# A nanobody interface on a Vibrio glycosyltransferase 2-like protein

The target was a glycosyltransferase 2-like domain-containing protein from Vibrio, and the sequence used may represent a single domain of it.

Target sequence: MKEILDDVVVALFTYNQDKYTKESILSIFNQTVWPRKLMIFDDGSSDCTEDVIKDTLKDKPIGLDVEVEISLKNSGLATQINKLRGKFSQTLIITQHCDDIAVPTRIEEQYRVWKSEQKPTLILSQFDYIDEDSNFVSP

The binder was a nanobody (VHH) of 117 residues, numbered sequentially along the chain rather than by an antibody scheme.

Starting design: EVQLVESGGGLVQTGGSLRLSCTASGSILRFNQMGWYRQVPGTQYELVAGIKSGGSTNYEDSVKGRFTISRDNAKNTLYLQMNSLKPEDTGMYYCAGLLLGTFKDSWGQGTQVTVSS

Computed backbone of the complex, before any changes:
């Protein structure tokens, strides 16, 4: 069972990506360290994405806490991210899109940086590939 | 919520056998997978043996051929038969399961196994 980082949460956002969602979830299962919680937010998918999430979670490793929220209708990524606001204190929140595959050391590396910066407050990471000017990088 | 309670741990000499039991407060068919985990103080938890709802099993390499995981659905009990015990099998043994529907873990409080030389 992998080391669990009590002050780290991963938020995975899904919408109409039934082809890629399984691999994205598995990439979190296969991290070198685990978050305290993996939260999966589906933004009201109309394809098989919800079924893919549920089927993939049958293989969830014991010891990794996972929470799933399925929205009734699409509200947009900003609304989904805002669900995290005020929910955690002194916690590193790592965000991931369902069509992104995290390298095995992603959580460990981001935690190392966050810890070294003195962290009395919540830090929200929105995307794995945001540049210094906050531009989104397409997968 | 389904509670898990382990029993059957104890002190045994090298080469001996123990049978661990894990009794659920409800139907064990509510678990998609169950398993036995062990921890030596100061170490990470190690999967010893697992069983999925379809009956497939998996074992840590160091226990293959010596340990057998099984379940009795009528008694809502998971078992670990441990044969040819070695001092390195010493540790706290935990029963755990992944609940269907919510995909939450359920853990017992553990039973101590001590293998003397």
């Amino acid at each position: 069972m992998k080391e669990i980082l009590d002050d780290v949460v991963v938020a995975l956002f899904t919408y109409n990506q039934d082809k890629y969602t399984k691999e994205s979830i598995l990439s979190i299962f296969n991290q070198t360290v685990w978050p305290r919680k993996l939260m999966i937010f589906d933004d009201g998918s109309s394809d098989c994405t919800e079924d893919v999430i549920k089927d993939t979670l049958k293989d969830k490793p014991i010891g990794l806490d996972v929470e799933v929220e399925i929205s009734l209708k699409n509200s947009g990524l900003a609304t989904q991210i805002n669900k995290l606001r005020g929910k955690f204190s002194q916690t590193l929140i790592i965000t991931q899109h369902c069509d992104d595959i995290a390298v095995p050391t992603r959580i460990e590396e981001q935690y190392r940086v966050w810890k070294s910066e003195q962290k009395p407050t919540l830090i929200l990471s929105q995307f794995d590939y945001i540049d210094e000017d906050s531009n989104f990088v397409s997968p | 919520e389904v509670q898990l309670v382990e029993s059957g741990g104890g002190l045994v000499q090298t080469g001996g056998s123990l049978r661990l039991s894990c009794t659920a407060s409800g139907s064990i068919l509510r678990f998609n997978q169950m398993g036995w985990y062990r921890q030596v103080p100061g170490t990470q938890y190690e999967l010893v043996a697992g069983i999925k709802s379809g009956g497939s099993t998996n074992y840590e390499d160091s226990v293959k051929g010596r340990f057998t995981i099984s379940r009795d659905n009528a008694k809502n009990t998971l078992y670990l038969q441990m044969n040819s015990l070695k001092p390195e099998d010493t540790g706290m043994y935990y029963c755990a399961g992944l609940l269907l529907g919510t995909f939450k873990d359920s853990w017992g409080q553990g039973t101590q196994v001590t293998v003397s030389s």

The site ran from a helical stretch of the target (K54 to D59) through a loop (K60 to D65) into a strand (V66 and V68), and also took in the N-terminal M1. All structures and binding changes described here were computed, and none was measured.

In the starting model, the binder's Y37, A96 and W107 surrounded target I62, and its Y45 lay against M1. Binder K52, K104 and D105 formed salt bridges with target D59, D65 and K60, respectively. Each candidate was made from the best design so far and compared with it, and every change refers to the binder.

## The CDRs along the helix and loop

The first candidate, N32->F/L98->I/T102->Y/D105->A, was predicted to destabilize the complex greatly. It could not be placed reliably on the target, so its contacts were unknown. In the starting design, N32 had hydrogen-bonded to the backbone of target K58, L98 had rested on K60, and T102 had made no lasting contact. D105 had paired with K60, touched I62 and hydrogen-bonded to the G63 backbone. Removing the polar groups at 32 and 105 was plausibly costly, but no single change could be blamed.

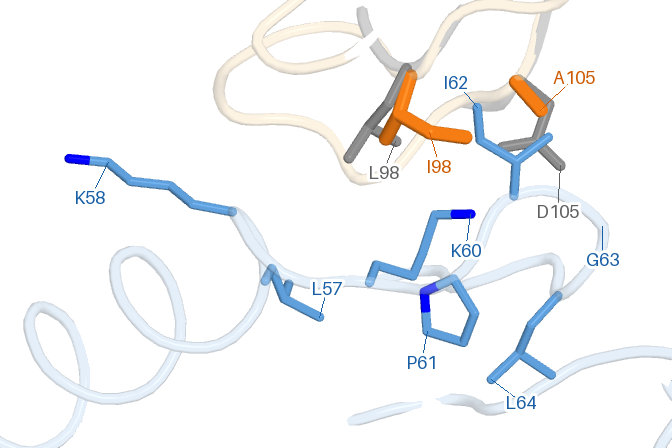
D105->A and L98->I overlaid on the earlier pose near target K58, K60, I62 and G63, with old side chains in gray, new ones in orange and target residues in blue. Throughout, dashed lines are the polar contacts of just the one model drawn; the text counts only contacts that most of the models share.

For N32->I/K52->I/G97->R/F103->S, the predicted effect was strongly negative, and the binding position was again uncertain. The changes removed the amide of N32, the charge of K52 that had paired with target D59, and the F103 ring that had covered target L57 and K58. They also put a long arginine where G97 had only grazed target I62. Any of these could have contributed.

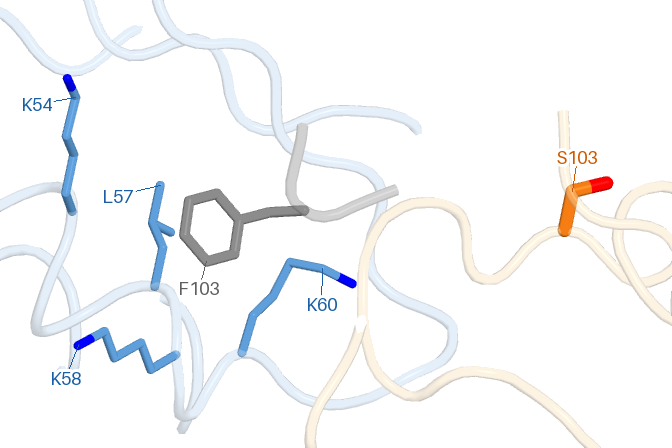
F103->S overlaid on the earlier pose beside target K54, L57, K58 and K60.

K104->R alone had a negative predicted effect. The CDR3 lysine had formed a salt bridge with target D65 and a hydrogen bond to the V66 backbone. Arginine preserves the charge but carries it on a broader, flat group. With no dependable model of this complex, the reason for the loss remained open.

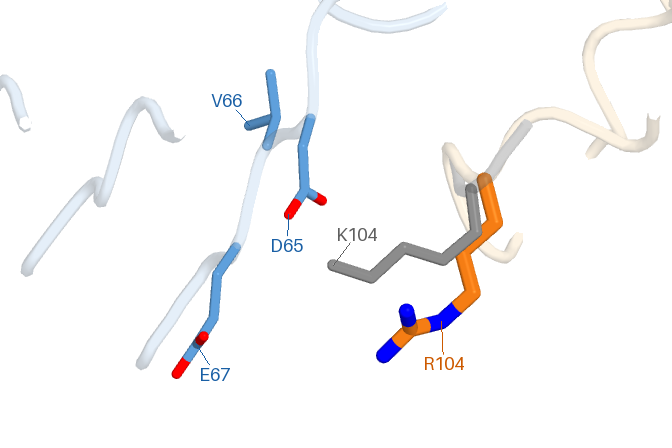
K104->R beside target D65, V66 and E67.

## CDR3 and CDR1 around the target's lysines

L98->M was predicted to stabilize the complex. Leucine had touched only target K60, whereas methionine lay against both K58 and K60. The stem of a lysine is a hydrocarbon chain, and a flexible, unbranched, nonpolar residue probably fitted these stems better. Nearby, binder Q33 lost its hydrogen bond to the K58 backbone and came to rest on I62. This candidate became the best design so far.

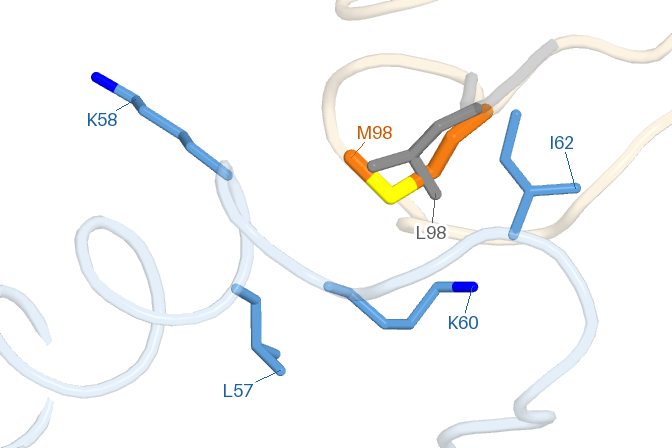
L98->M among target L57, K58, K60 and I62.

The predicted effect of R30->S/N58->K/M98->L/K104->E was negative. Binder positions 30 and 58 made no sustained contact before or after. The restored leucine touched target K60 and I62 but missed K58. Glutamate at 104 lost the links to target D65 and V66, and put a negative charge near an aspartate. The changes at 98 and 104 were therefore the likeliest causes, although their shares could not be separated.

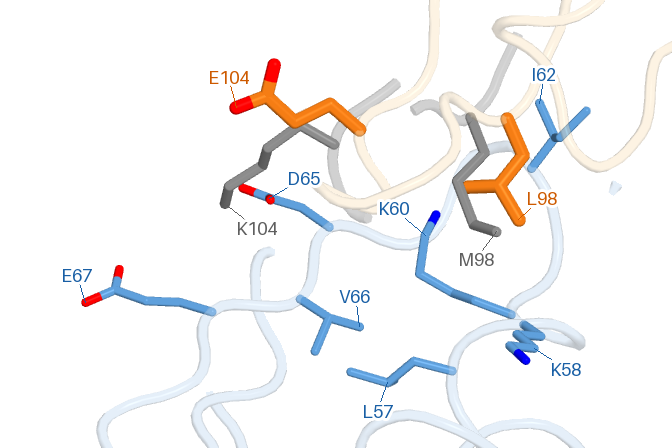
M98->L and K104->E near target K58, K60, I62, D65 and V66.

N32->V was predicted to destabilize the complex. The CDR1 asparagine had hydrogen-bonded to the backbone of target K58, while valine could only lean against that residue. In this design, the nonpolar contact apparently did not make up for the polar one.

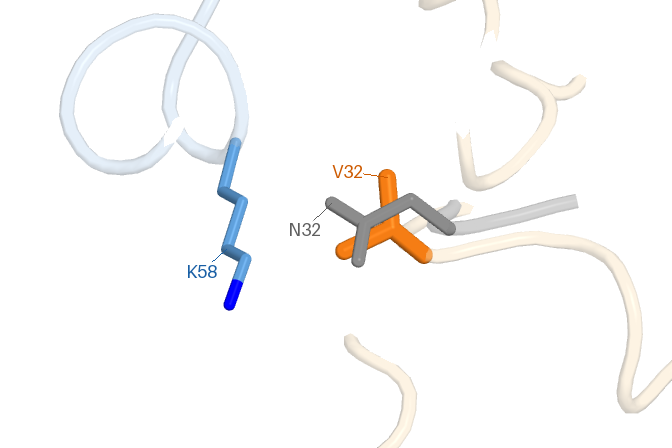
N32->V next to target K58.

## CDR3 at the helix face

F103->Y left predicted binding essentially unchanged and was not kept. Phenylalanine had lain against target K54, L57 and K58. Tyrosine stayed on L57, touched K60 and hydrogen-bonded to the K54 backbone, so the polar bond seemed to offset whatever packing was given up.

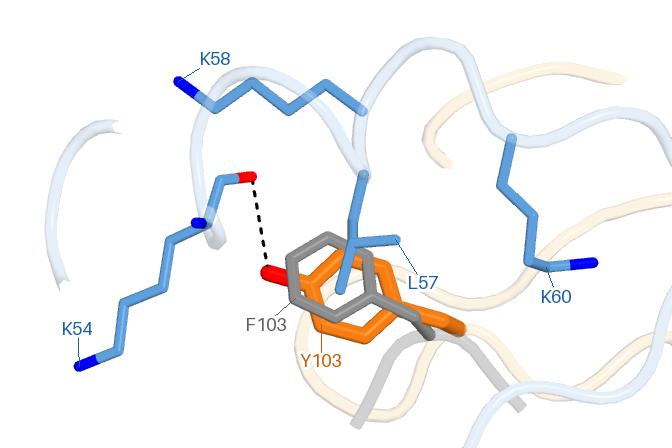
F103->Y against target K54, L57, K58 and K60.

With F103->I, the predicted effect was negative. Isoleucine retained target L57 and reached V66 but lost K54 and K58, and the neighboring binder K104 lost its hydrogen bond to the V66 backbone. Together with the tyrosine result, this suggested that the helix face favored a broad aromatic ring over a shorter, branched side chain.

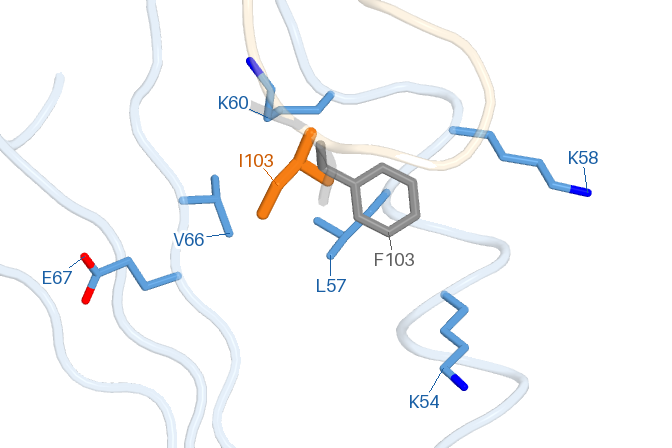
F103->I near target K54, L57, K58 and V66.

L99->D had a positive predicted effect and was carried forward. Neither residue held a persistent contact with the target, but the adjacent binder L100 now lay against target K58. The aspartate may have shifted the CDR3 loop or complemented the nearby lysines at a distance; its own contacts offered no explanation.

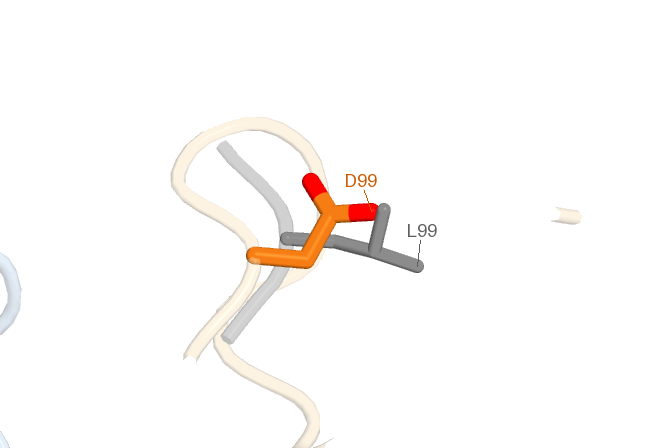
L99->D, with no target residue close enough to be drawn.

N32->E/Q33->M/L100->D/F103->R was predicted to destabilize the complex severely, and no trustworthy arrangement emerged. Binder N32 and Q33 had hydrogen-bonded to the target backbone at K58 and K60, and Q33 had also touched I62. L100 and F103 had supplied nonpolar cover for the helix. Charged replacements for that cover may have fitted poorly, but the CDR1 changes could equally have mattered.

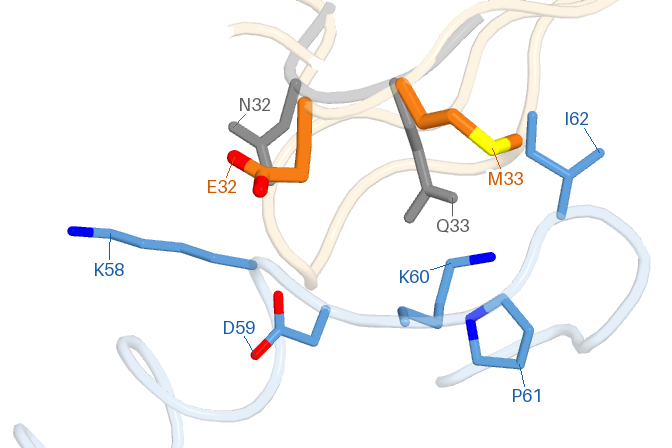
Q33->M and N32->E overlaid on the earlier pose near target K58, D59, K60 and I62.

## CDR2 and the pocket around target K60

N58->K, in the binder's CDR2, was predicted to be roughly neutral and was set aside. Neither side chain engaged the target. Binder W107 lost its contact with target M1, without evident cost.

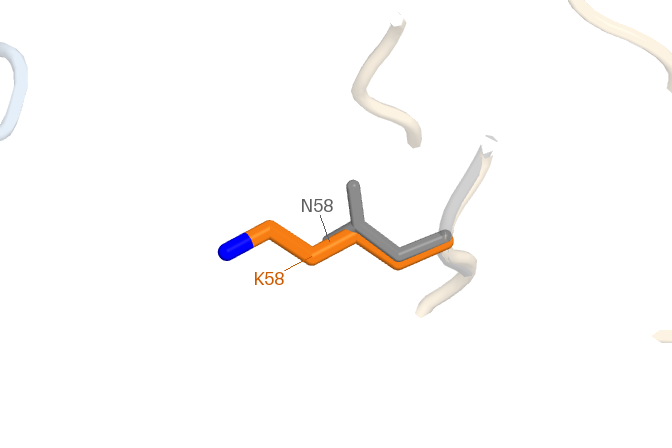
Binder N58->K, with no target residue near enough to be shown.

The predicted effect of M98->I was strongly negative. Like leucine, isoleucine touched target K60 and I62 but not K58. Binder Q33 also lost contact with I62, as did framework Q44 with target E3. Branching close to the backbone probably denied this position the reach and flexibility of methionine.

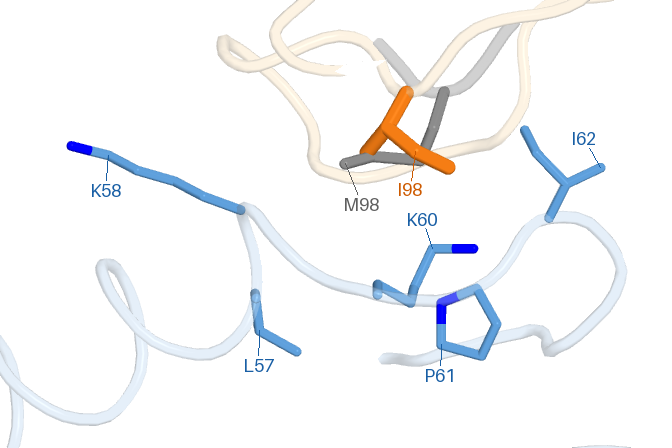
M98->I among target K58, K60 and I62.

D105->S was predicted to destabilize the complex greatly, and the nanobody could no longer be positioned with confidence. Serine is too short and lacks the charge to reproduce the aspartate's salt bridge with target K60, and the contacts with I62 and the G63 backbone were also at stake. This isolated change suggested that D105 anchored the binder to the loop.

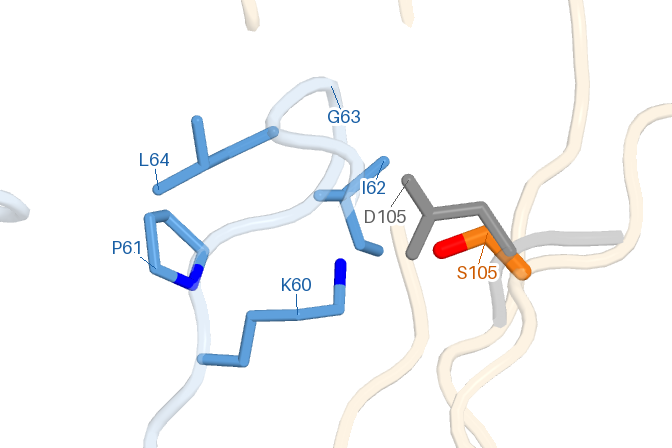
D105->S overlaid on the earlier pose beside target K60, I62 and G63.

M98->Q likewise had a large negative predicted effect. Glutamine touched target K60 and hydrogen-bonded to its backbone, but both it and binder L100 lost K58. Gains elsewhere, with binder N32 against target K58 and K52 paired with D59, did not compensate. Because glutamine is about as long as methionine, the position appeared to need nonpolar character as well as reach.

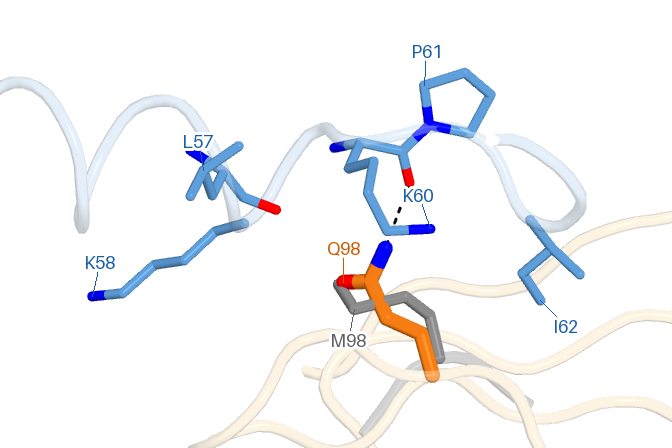
M98->Q among target K58, K60 and I62.

## The loop from target D59 to D65

L29->S/M34->R/N58->K/G101->E was predicted to stabilize the complex and became the best design so far. Binder positions 29, 58 and 101 stayed out of steady contact. M34 had only brushed target I62, whereas R34 lay along D59 and I62 and hydrogen-bonded to the K60 backbone, a role suited to arginine's long stem and polar tip. Binder S53 gained hydrogen bonds to D59 and F103 reached V68, while N32 and Q33 lost their backbone bonds and Q33 left I62. R34 was the most visible contributor, but it was never tested alone.

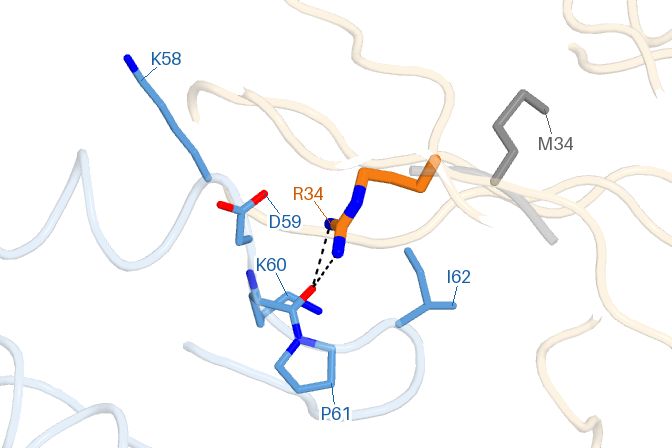
M34->R beside target D59, K60 and I62.

In this background, K104->R made no appreciable predicted difference and was not adopted. The salt bridge with target D65 disappeared, and arginine found no lasting partner. Since the same change had been unfavorable earlier, the value of this lysine seemed to depend on the rest of the interface.

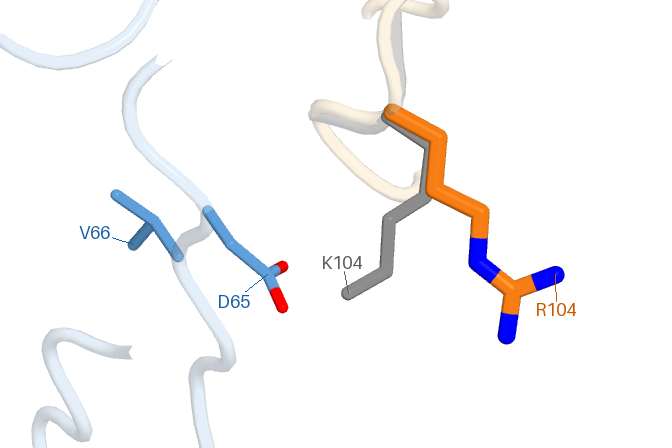
K104->R near target D65 and V66.

## What the target favored

The best design overall carried L29->S/M34->R/N58->K/L98->M/L99->D/G101->E. Its interface was modelled with confidence, and its predicted binding was far better than that of the starting design.

Final design: EVQLVESGGGLVQTGGSLRLSCTASGSISRFNQRGWYRQVPGTQYELVAGIKSGGSTKYEDSVKGRFTISRDNAKNTLYLQMNSLKPEDTGMYYCAGMDLETFKDSWGQGTQVTVSS

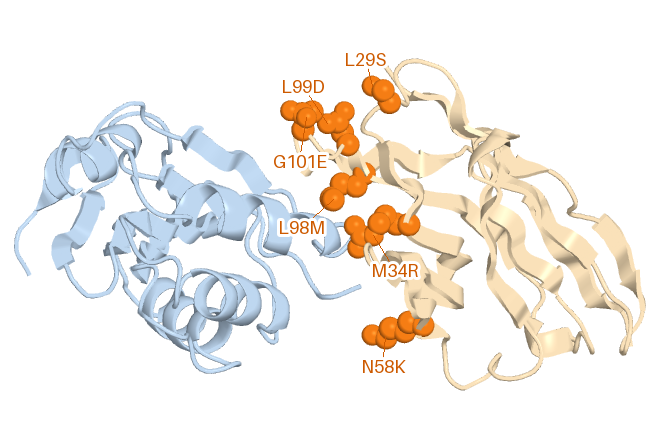
The whole final complex, with the target in pale blue, the binder in pale orange and side chains that differ from the start as orange spheres.

The predictions favored an aspartate at binder position 105 facing target K60 and G63, a long, unbranched, nonpolar methionine at 98 across target K58 and K60, and an aromatic ring at 103 on target L57. Around this core, they favored aspartate at 99 beside the contacting L100 and, as part of a combined change, arginine at 34, with S53 bonding to target D59. Binder Y37, Y45, A96 and W107 covered target I62 and M1 but were never varied.

Lysine remained the safest choice at 104, opposite target D65, although its salt bridge appeared dispensable in the final design. The predictions argued against branched or polar residues at 98, isoleucine at 103, serine at 105, and valine at 32 while the asparagine there still bonded to the target backbone.